Student: The target is a DUF4286 family protein from an Alphaproteobacteria bacterium: MIGSEWLLVVTVDVDADVEADWNTWYDTVHAPDALACPGVRNCVRLVDERPARVRGMDSRPGDNGRAYITIYEIDGPHVLETKEFQAMRGWAHFADKVRSTTRCYRTTRKEFARR

The starting binder is: NEEELEKEMAKEVFKLLYKYKRKIRREYEKAKDGDKHSVVFNILHEFNGEYEKIKRYYRKKGYYAKYSAEEIVKLLMKLAKE

Tutor: Every structure and every effect on binding here is a computed prediction, not a measurement.

Student: Does the binder's Glu70Asp variant retain less predicted affinity than the starting design?

Tutor: Yes, far less. In the binder's third helix, Glu70 hydrogen-bonds to the backbone of target Trp91 and rests against Ala92 and Ala95. With aspartate, no reliable binding arrangement emerges. It keeps the charge but is one carbon shorter, so reach probably matters. The starting design remains the current lead.

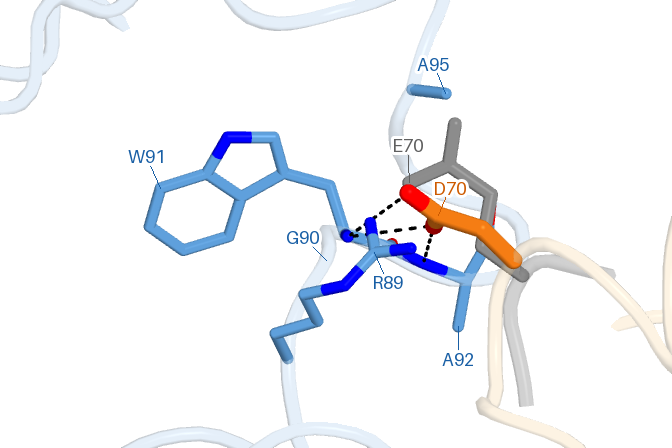
Glu70Asp, with the old side chain gray, the new one orange, and target residues including Trp91, Ala92 and Ala95 blue. In every panel, a dashed line is a polar contact in that particular model; the text follows the consensus of the predictions, so the two can differ.

Student: Is predicted binding better after Phe41Thr with Tyr64Phe, or not?

Tutor: It's far worse, and the binder has no clear placement. Its Phe41 normally nestles among target Val18, His93, Phe94 and Lys97, while its Tyr64 leans on target Glu84. Threonine probably cannot cover that patch, though losing the tyrosine hydroxyl may also contribute.

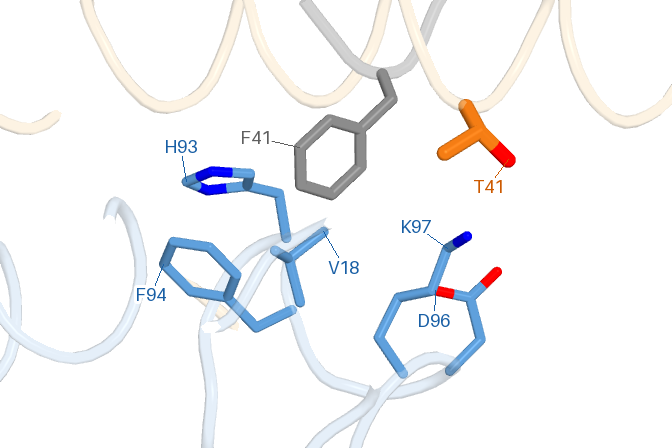
Phe41Thr beside target Val18, His93, Phe94 and Lys97.

Student: Pick the word for modelled binding with Glu2Asn and Glu71Lys: stronger or weaker?

Tutor: Neither; about equal. The glutamates only graze target Lys83 and Arg89, respectively, and neither replacement makes a lasting contact. The current lead stays.

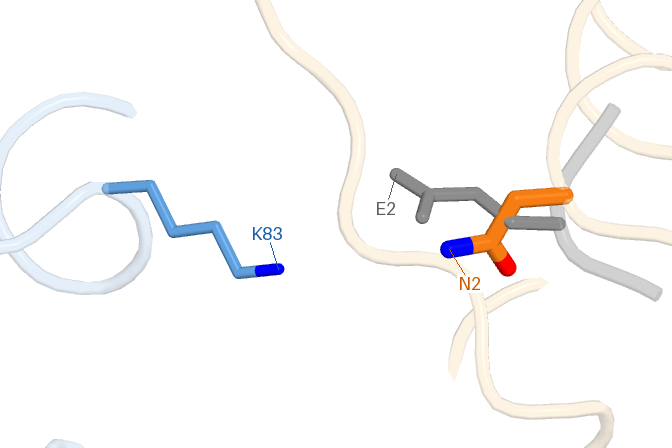
Glu2Asn near target Lys83.

Student: Does the candidate with His37Asp and Lys55Arg retain less predicted affinity than the current lead?

Tutor: No, it holds more, and both changes carry forward. In the second helix, Lys55 only brushes target Ala87, whereas Arg55 forms a salt bridge with target Asp33. His37 skims target Lys97, and Asp37 has no steady partner. Arginine's long reach to the acid is the likelier explanation, but neither change is tested alone.

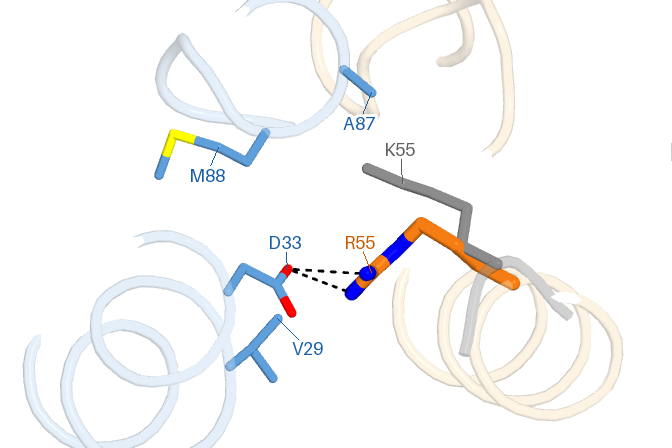
Lys55Arg with target Val29, Asp33, Ala87 and Met88.

Student: Is binding expected to improve after Arg55Leu, Tyr64Lys and Ser68Phe, or not?

Tutor: No, it's far worse, with no dependable docking. Leucine cannot keep the bridge to target Asp33, lysine removes the ring lying on target Glu84, and phenylalanine adds bulk where serine lightly meets target Gln86, Ala87 and Arg89. Any of these could be responsible.

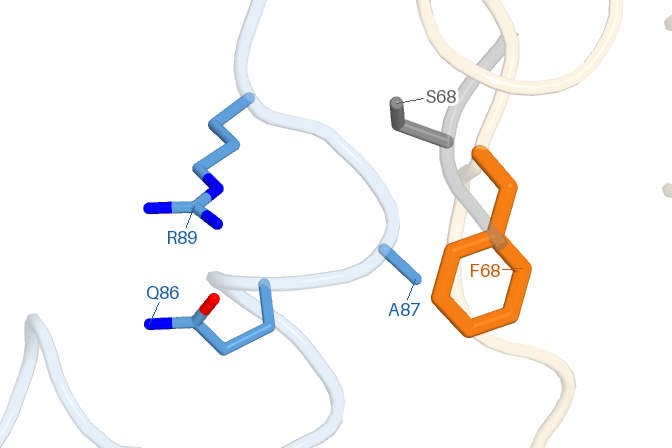
Ser68Phe, laid onto the earlier design's pose, near target Gln86, Ala87 and Arg89.

Student: With Leu44Asn, Arg55Glu and Ala65Glu, is predicted binding stronger or weaker?

Tutor: Much weaker, and the complex is uncertain. In the current lead, Leu44 touches target His93, Arg55 pairs with target Asp33, and Ala65 grazes target Ala87. Glutamate at 55 would plausibly repel Asp33, but the other two changes may share the blame.

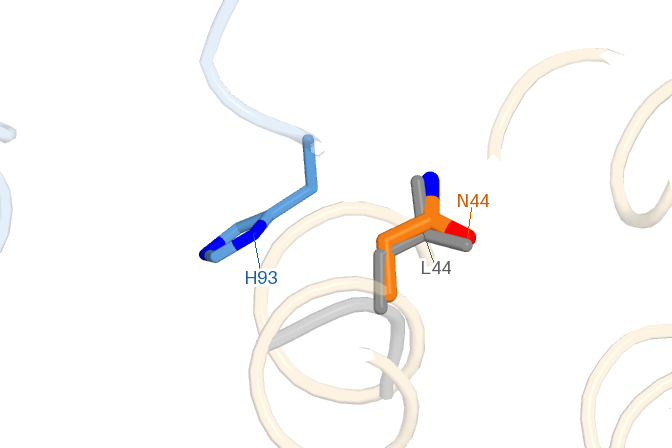
Leu44Asn, superimposed on the earlier design's pose, beside target His93.

Student: Does the candidate with Glu52Asp, Ala65Ile and Val73Trp retain less computed affinity?

Tutor: Yes, far less, with no convincing fit. Beforehand, Glu52 lies against target Val29, Ala65 hardly reaches target Ala87, and Val73 sits on target Ala92 and His93. Tryptophan may be too large there, though its effect cannot be separated from the others.

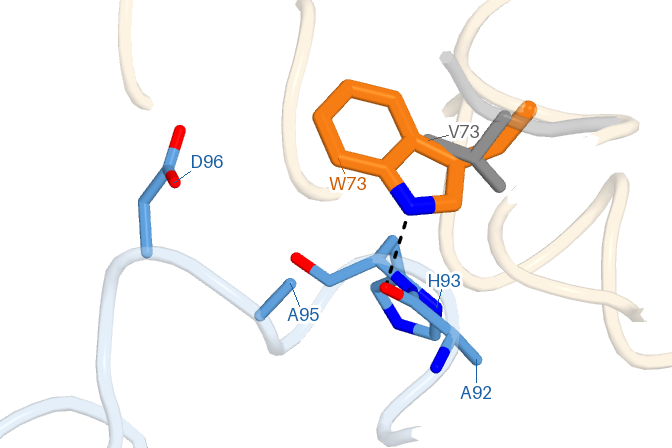
Val73Trp with target Ala92, His93, Ala95 and Asp96.

Student: Is modelled binding better after Ser68Asn, or not?

Tutor: Better, yes. In the loop before the binder's third helix, serine only skims the target. Asparagine settles against target Ala87 and Arg89 and hydrogen-bonds to the Arg89 backbone, while binder Tyr64 gains contact with Ala87. The longer polar side chain seems to anchor the loop. This candidate becomes the current lead.

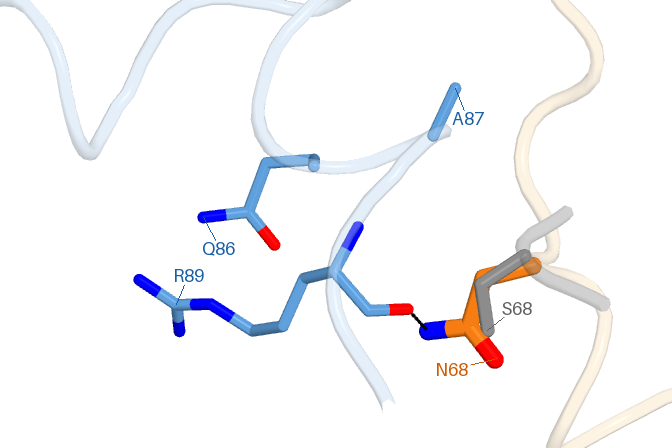
Ser68Asn beside target Gln86, Ala87 and Arg89.

Student: Which word fits predicted binding with Glu52Tyr: stronger or weaker?

Tutor: Weaker. Tyrosine keeps the contact with target Val29, adds a hydrogen bond to target Trp25 and removes a like charge near target Asp33. Binder Arg55 also gains a bond to the backbone of target Ala87. Against that, binder Val73 loses target Ala92, but the contacts don't really explain the decline. Glu52 stays.

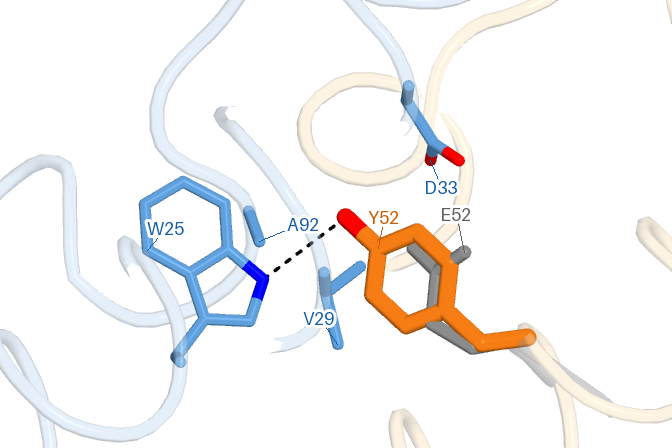
Glu52Tyr among target Trp25, Val29, Asp33 and Ala92.

Student: Is the Ala69Phe variant expected to retain less affinity than the current lead?

Tutor: Yes, much less. Ala69, at the start of the third helix, sits directly against target Ala92, and phenylalanine leaves the binder without a credible placement. The surfaces probably approach closely enough to admit a methyl group but not a ring.

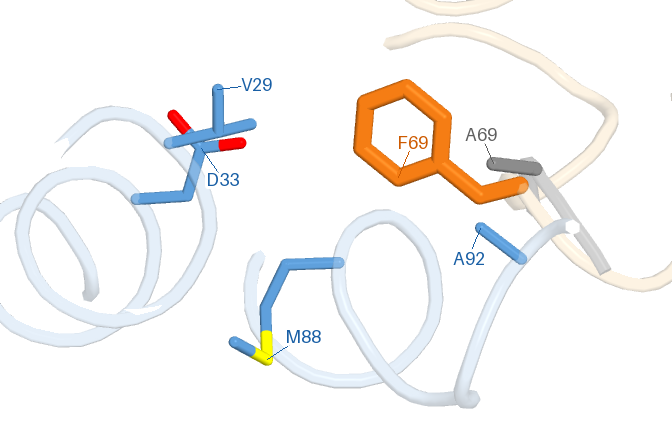
Ala69Phe with target Val29, Asp33, Met88 and Ala92.

Student: Is predicted binding better after Tyr64Trp, or not?

Tutor: Not better; about unchanged. Tryptophan keeps target Glu84 and trades target Ala87 for Ala36, while binder Asn68 gains a hydrogen bond to the backbone of target Gln86. This loop position apparently accepts either ring, and Tyr64 stays.

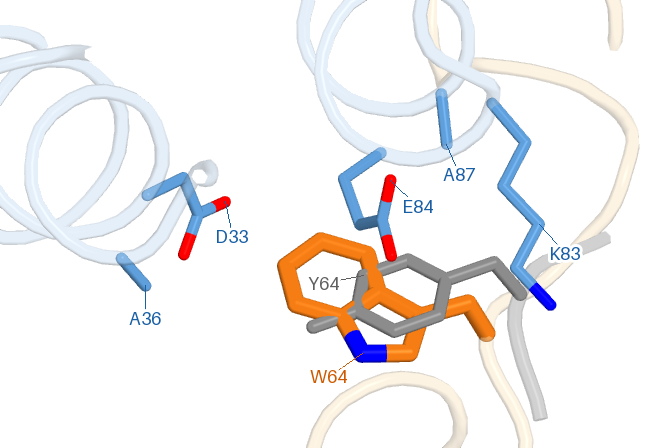
Tyr64Trp near target Ala36, Glu84 and Ala87.

Student: Stronger or weaker: which describes computed binding with Asn68Phe?

Tutor: Far weaker. Phenylalanine lies against target Gln86, Ala87 and Arg89, but its ring cannot make asparagine's bond to the Arg89 backbone. Elsewhere, binder Arg55 loses its bridge to target Asp33, and binder Glu70 and Val73 lose some packing. New hydrogen bonds from binder Arg55 and Arg56 to the target backbone apparently don't compensate, so Asn68 remains.

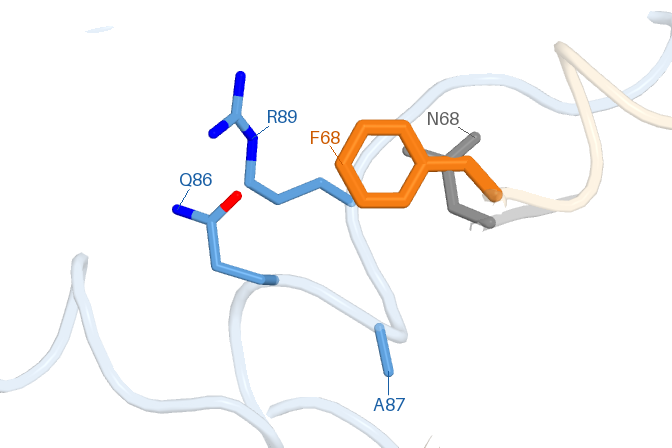
Asn68Phe beside target Gln86, Ala87 and Arg89.

Student: Does the candidate with His45Ala, Val73Ile and Met77Lys retain less predicted affinity?

Tutor: No, it holds more, and becomes the current lead. In the third helix, Met77 has no steady partner, while Lys77 forms a salt bridge with target Asp96. Ile73 covers target Ala92 and His93, as valine does. Ala45 still touches target His93 but gives up the hydrogen bond to it and the contact with target Asp21. Binder Tyr64 gains target Lys83, while binder Leu44 and Glu70 lose target His93 and Ala92, respectively. The new charge pair may help, but the credit belongs to the set.

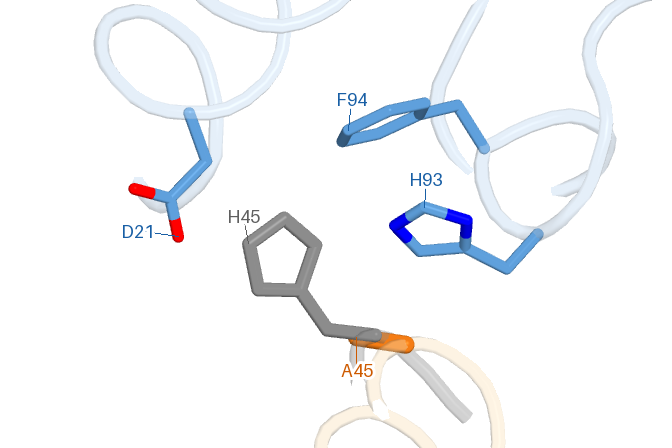
His45Ala with target Asp21, His93 and Phe94.

Student: Is modelled binding better after Ile73Met, or not?

Tutor: It's worse. Both side chains meet target Ala92 and His93, so the contacts alone give no reason. Perhaps branched isoleucine holds its shape there better than flexible methionine. Ile73 is kept.

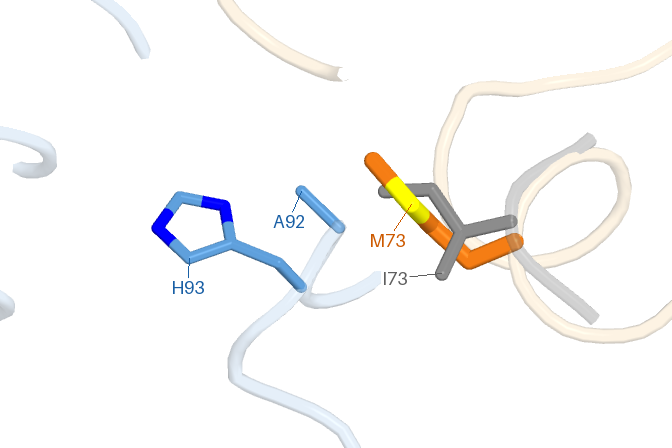
Ile73Met beside target Ala92 and His93.

Student: Pick the word for predicted binding with Ala65Val: stronger or weaker?

Tutor: Weaker. Either residue only brushes target Ala87, but with valine the neighbouring binder Tyr64 loses its own contact with Ala87. The extra bulk may nudge the loop out of position, and Ala65 stays.

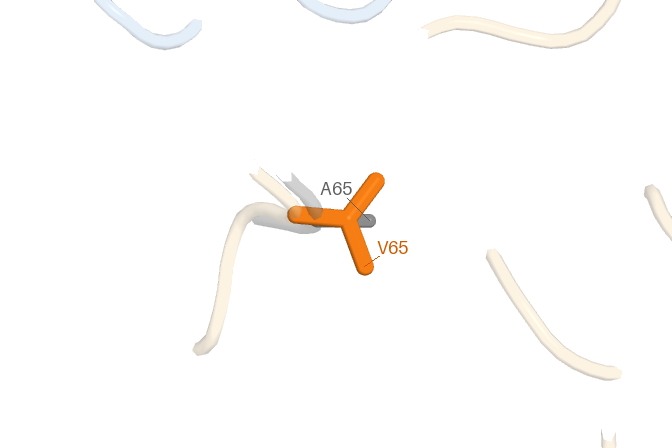
Ala65Val, with no target residue close enough to be drawn.

Student: Does the Glu70Ala variant retain less computed affinity than the current lead?

Tutor: Yes, it retains less. Alanine touches target Ala92 but gives up glutamate's contacts with target Gly90 and Ala95 and its hydrogen bond to the Trp91 backbone. As with aspartate, a shorter side chain seems unable to do glutamate's job.

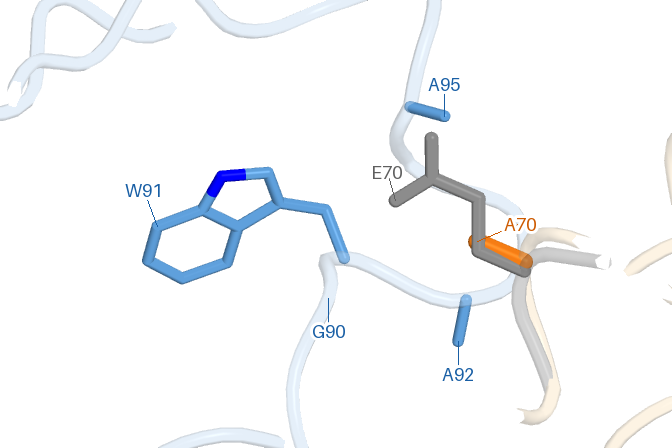
Glu70Ala with target Gly90, Trp91, Ala92 and Ala95.

Student: Is predicted binding better after Phe14Leu, Ala45Asn and Lys60Ser, or not?

Tutor: It's worse. Binder positions 14 and 60 have no lasting target contact before or after. Asn45 keeps alanine's contact with target His93 and adds a hydrogen bond to it, and binder Leu44 regains His93. Those gains don't explain the result, and any of the three changes could be responsible.

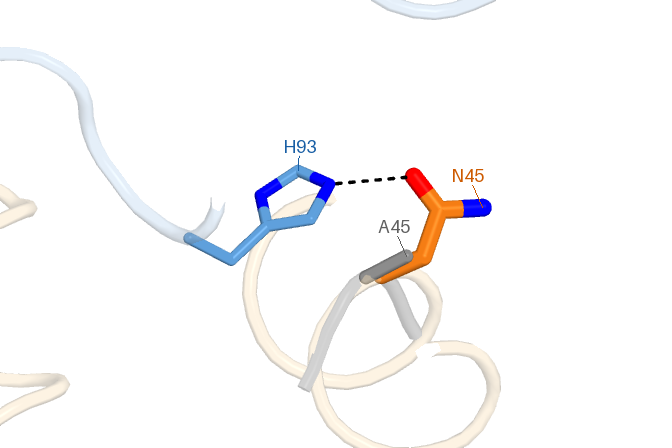
Ala45Asn beside target His93.

Student: Which design comes out best overall?

Tutor: The one carrying His37Asp, His45Ala, Lys55Arg, Ser68Asn, Val73Ile and Met77Lys. It is predicted to bind far better than the start, with a confidently modelled interface: NEEELEKEMAKEVFKLLYKYKRKIRREYEKAKDGDKDSVVFNILAEFNGEYEKIRRYYRKKGYYAKYNAEEIIKLLKKLAKE

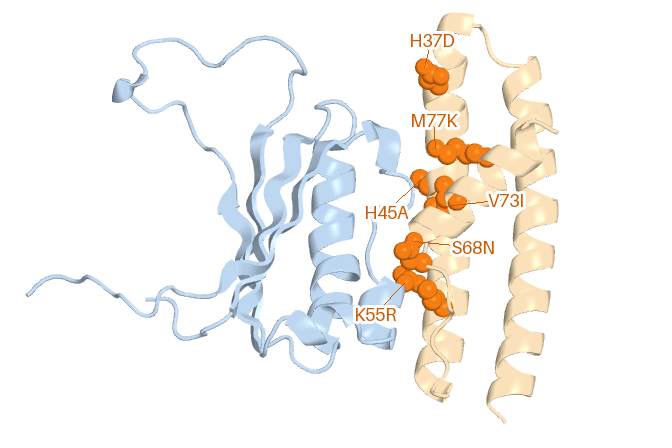
The whole final complex, with the target pale blue, the binder pale orange, and side chains that differ from the start as orange spheres.

Student: What does this target want from a binder?

Tutor: The predictions favor polar side chains that reach the backbone of the target's loop: Asn68 to target Arg89, and Glu70 to target Trp91. They also favor positive charges facing its acids, with Arg55 and Arg59 at target Asp33 and Lys77 at target Asp96, although none is tested alone.

Close packing supplies the rest. Small Ala69 and branched Ile73 cover target Ala92, while aromatic Phe41, small Ala45 and hydrogen-bonding Asn48 gather around target His93. Tyrosine or tryptophan at binder position 64 suits target Glu84.

The predictions argue against shortening binder Glu70, and against phenylalanine at 68 or 69, valine at 65, methionine at 73 and tyrosine at 52. An added hydrogen bond does not by itself mean stronger predicted binding.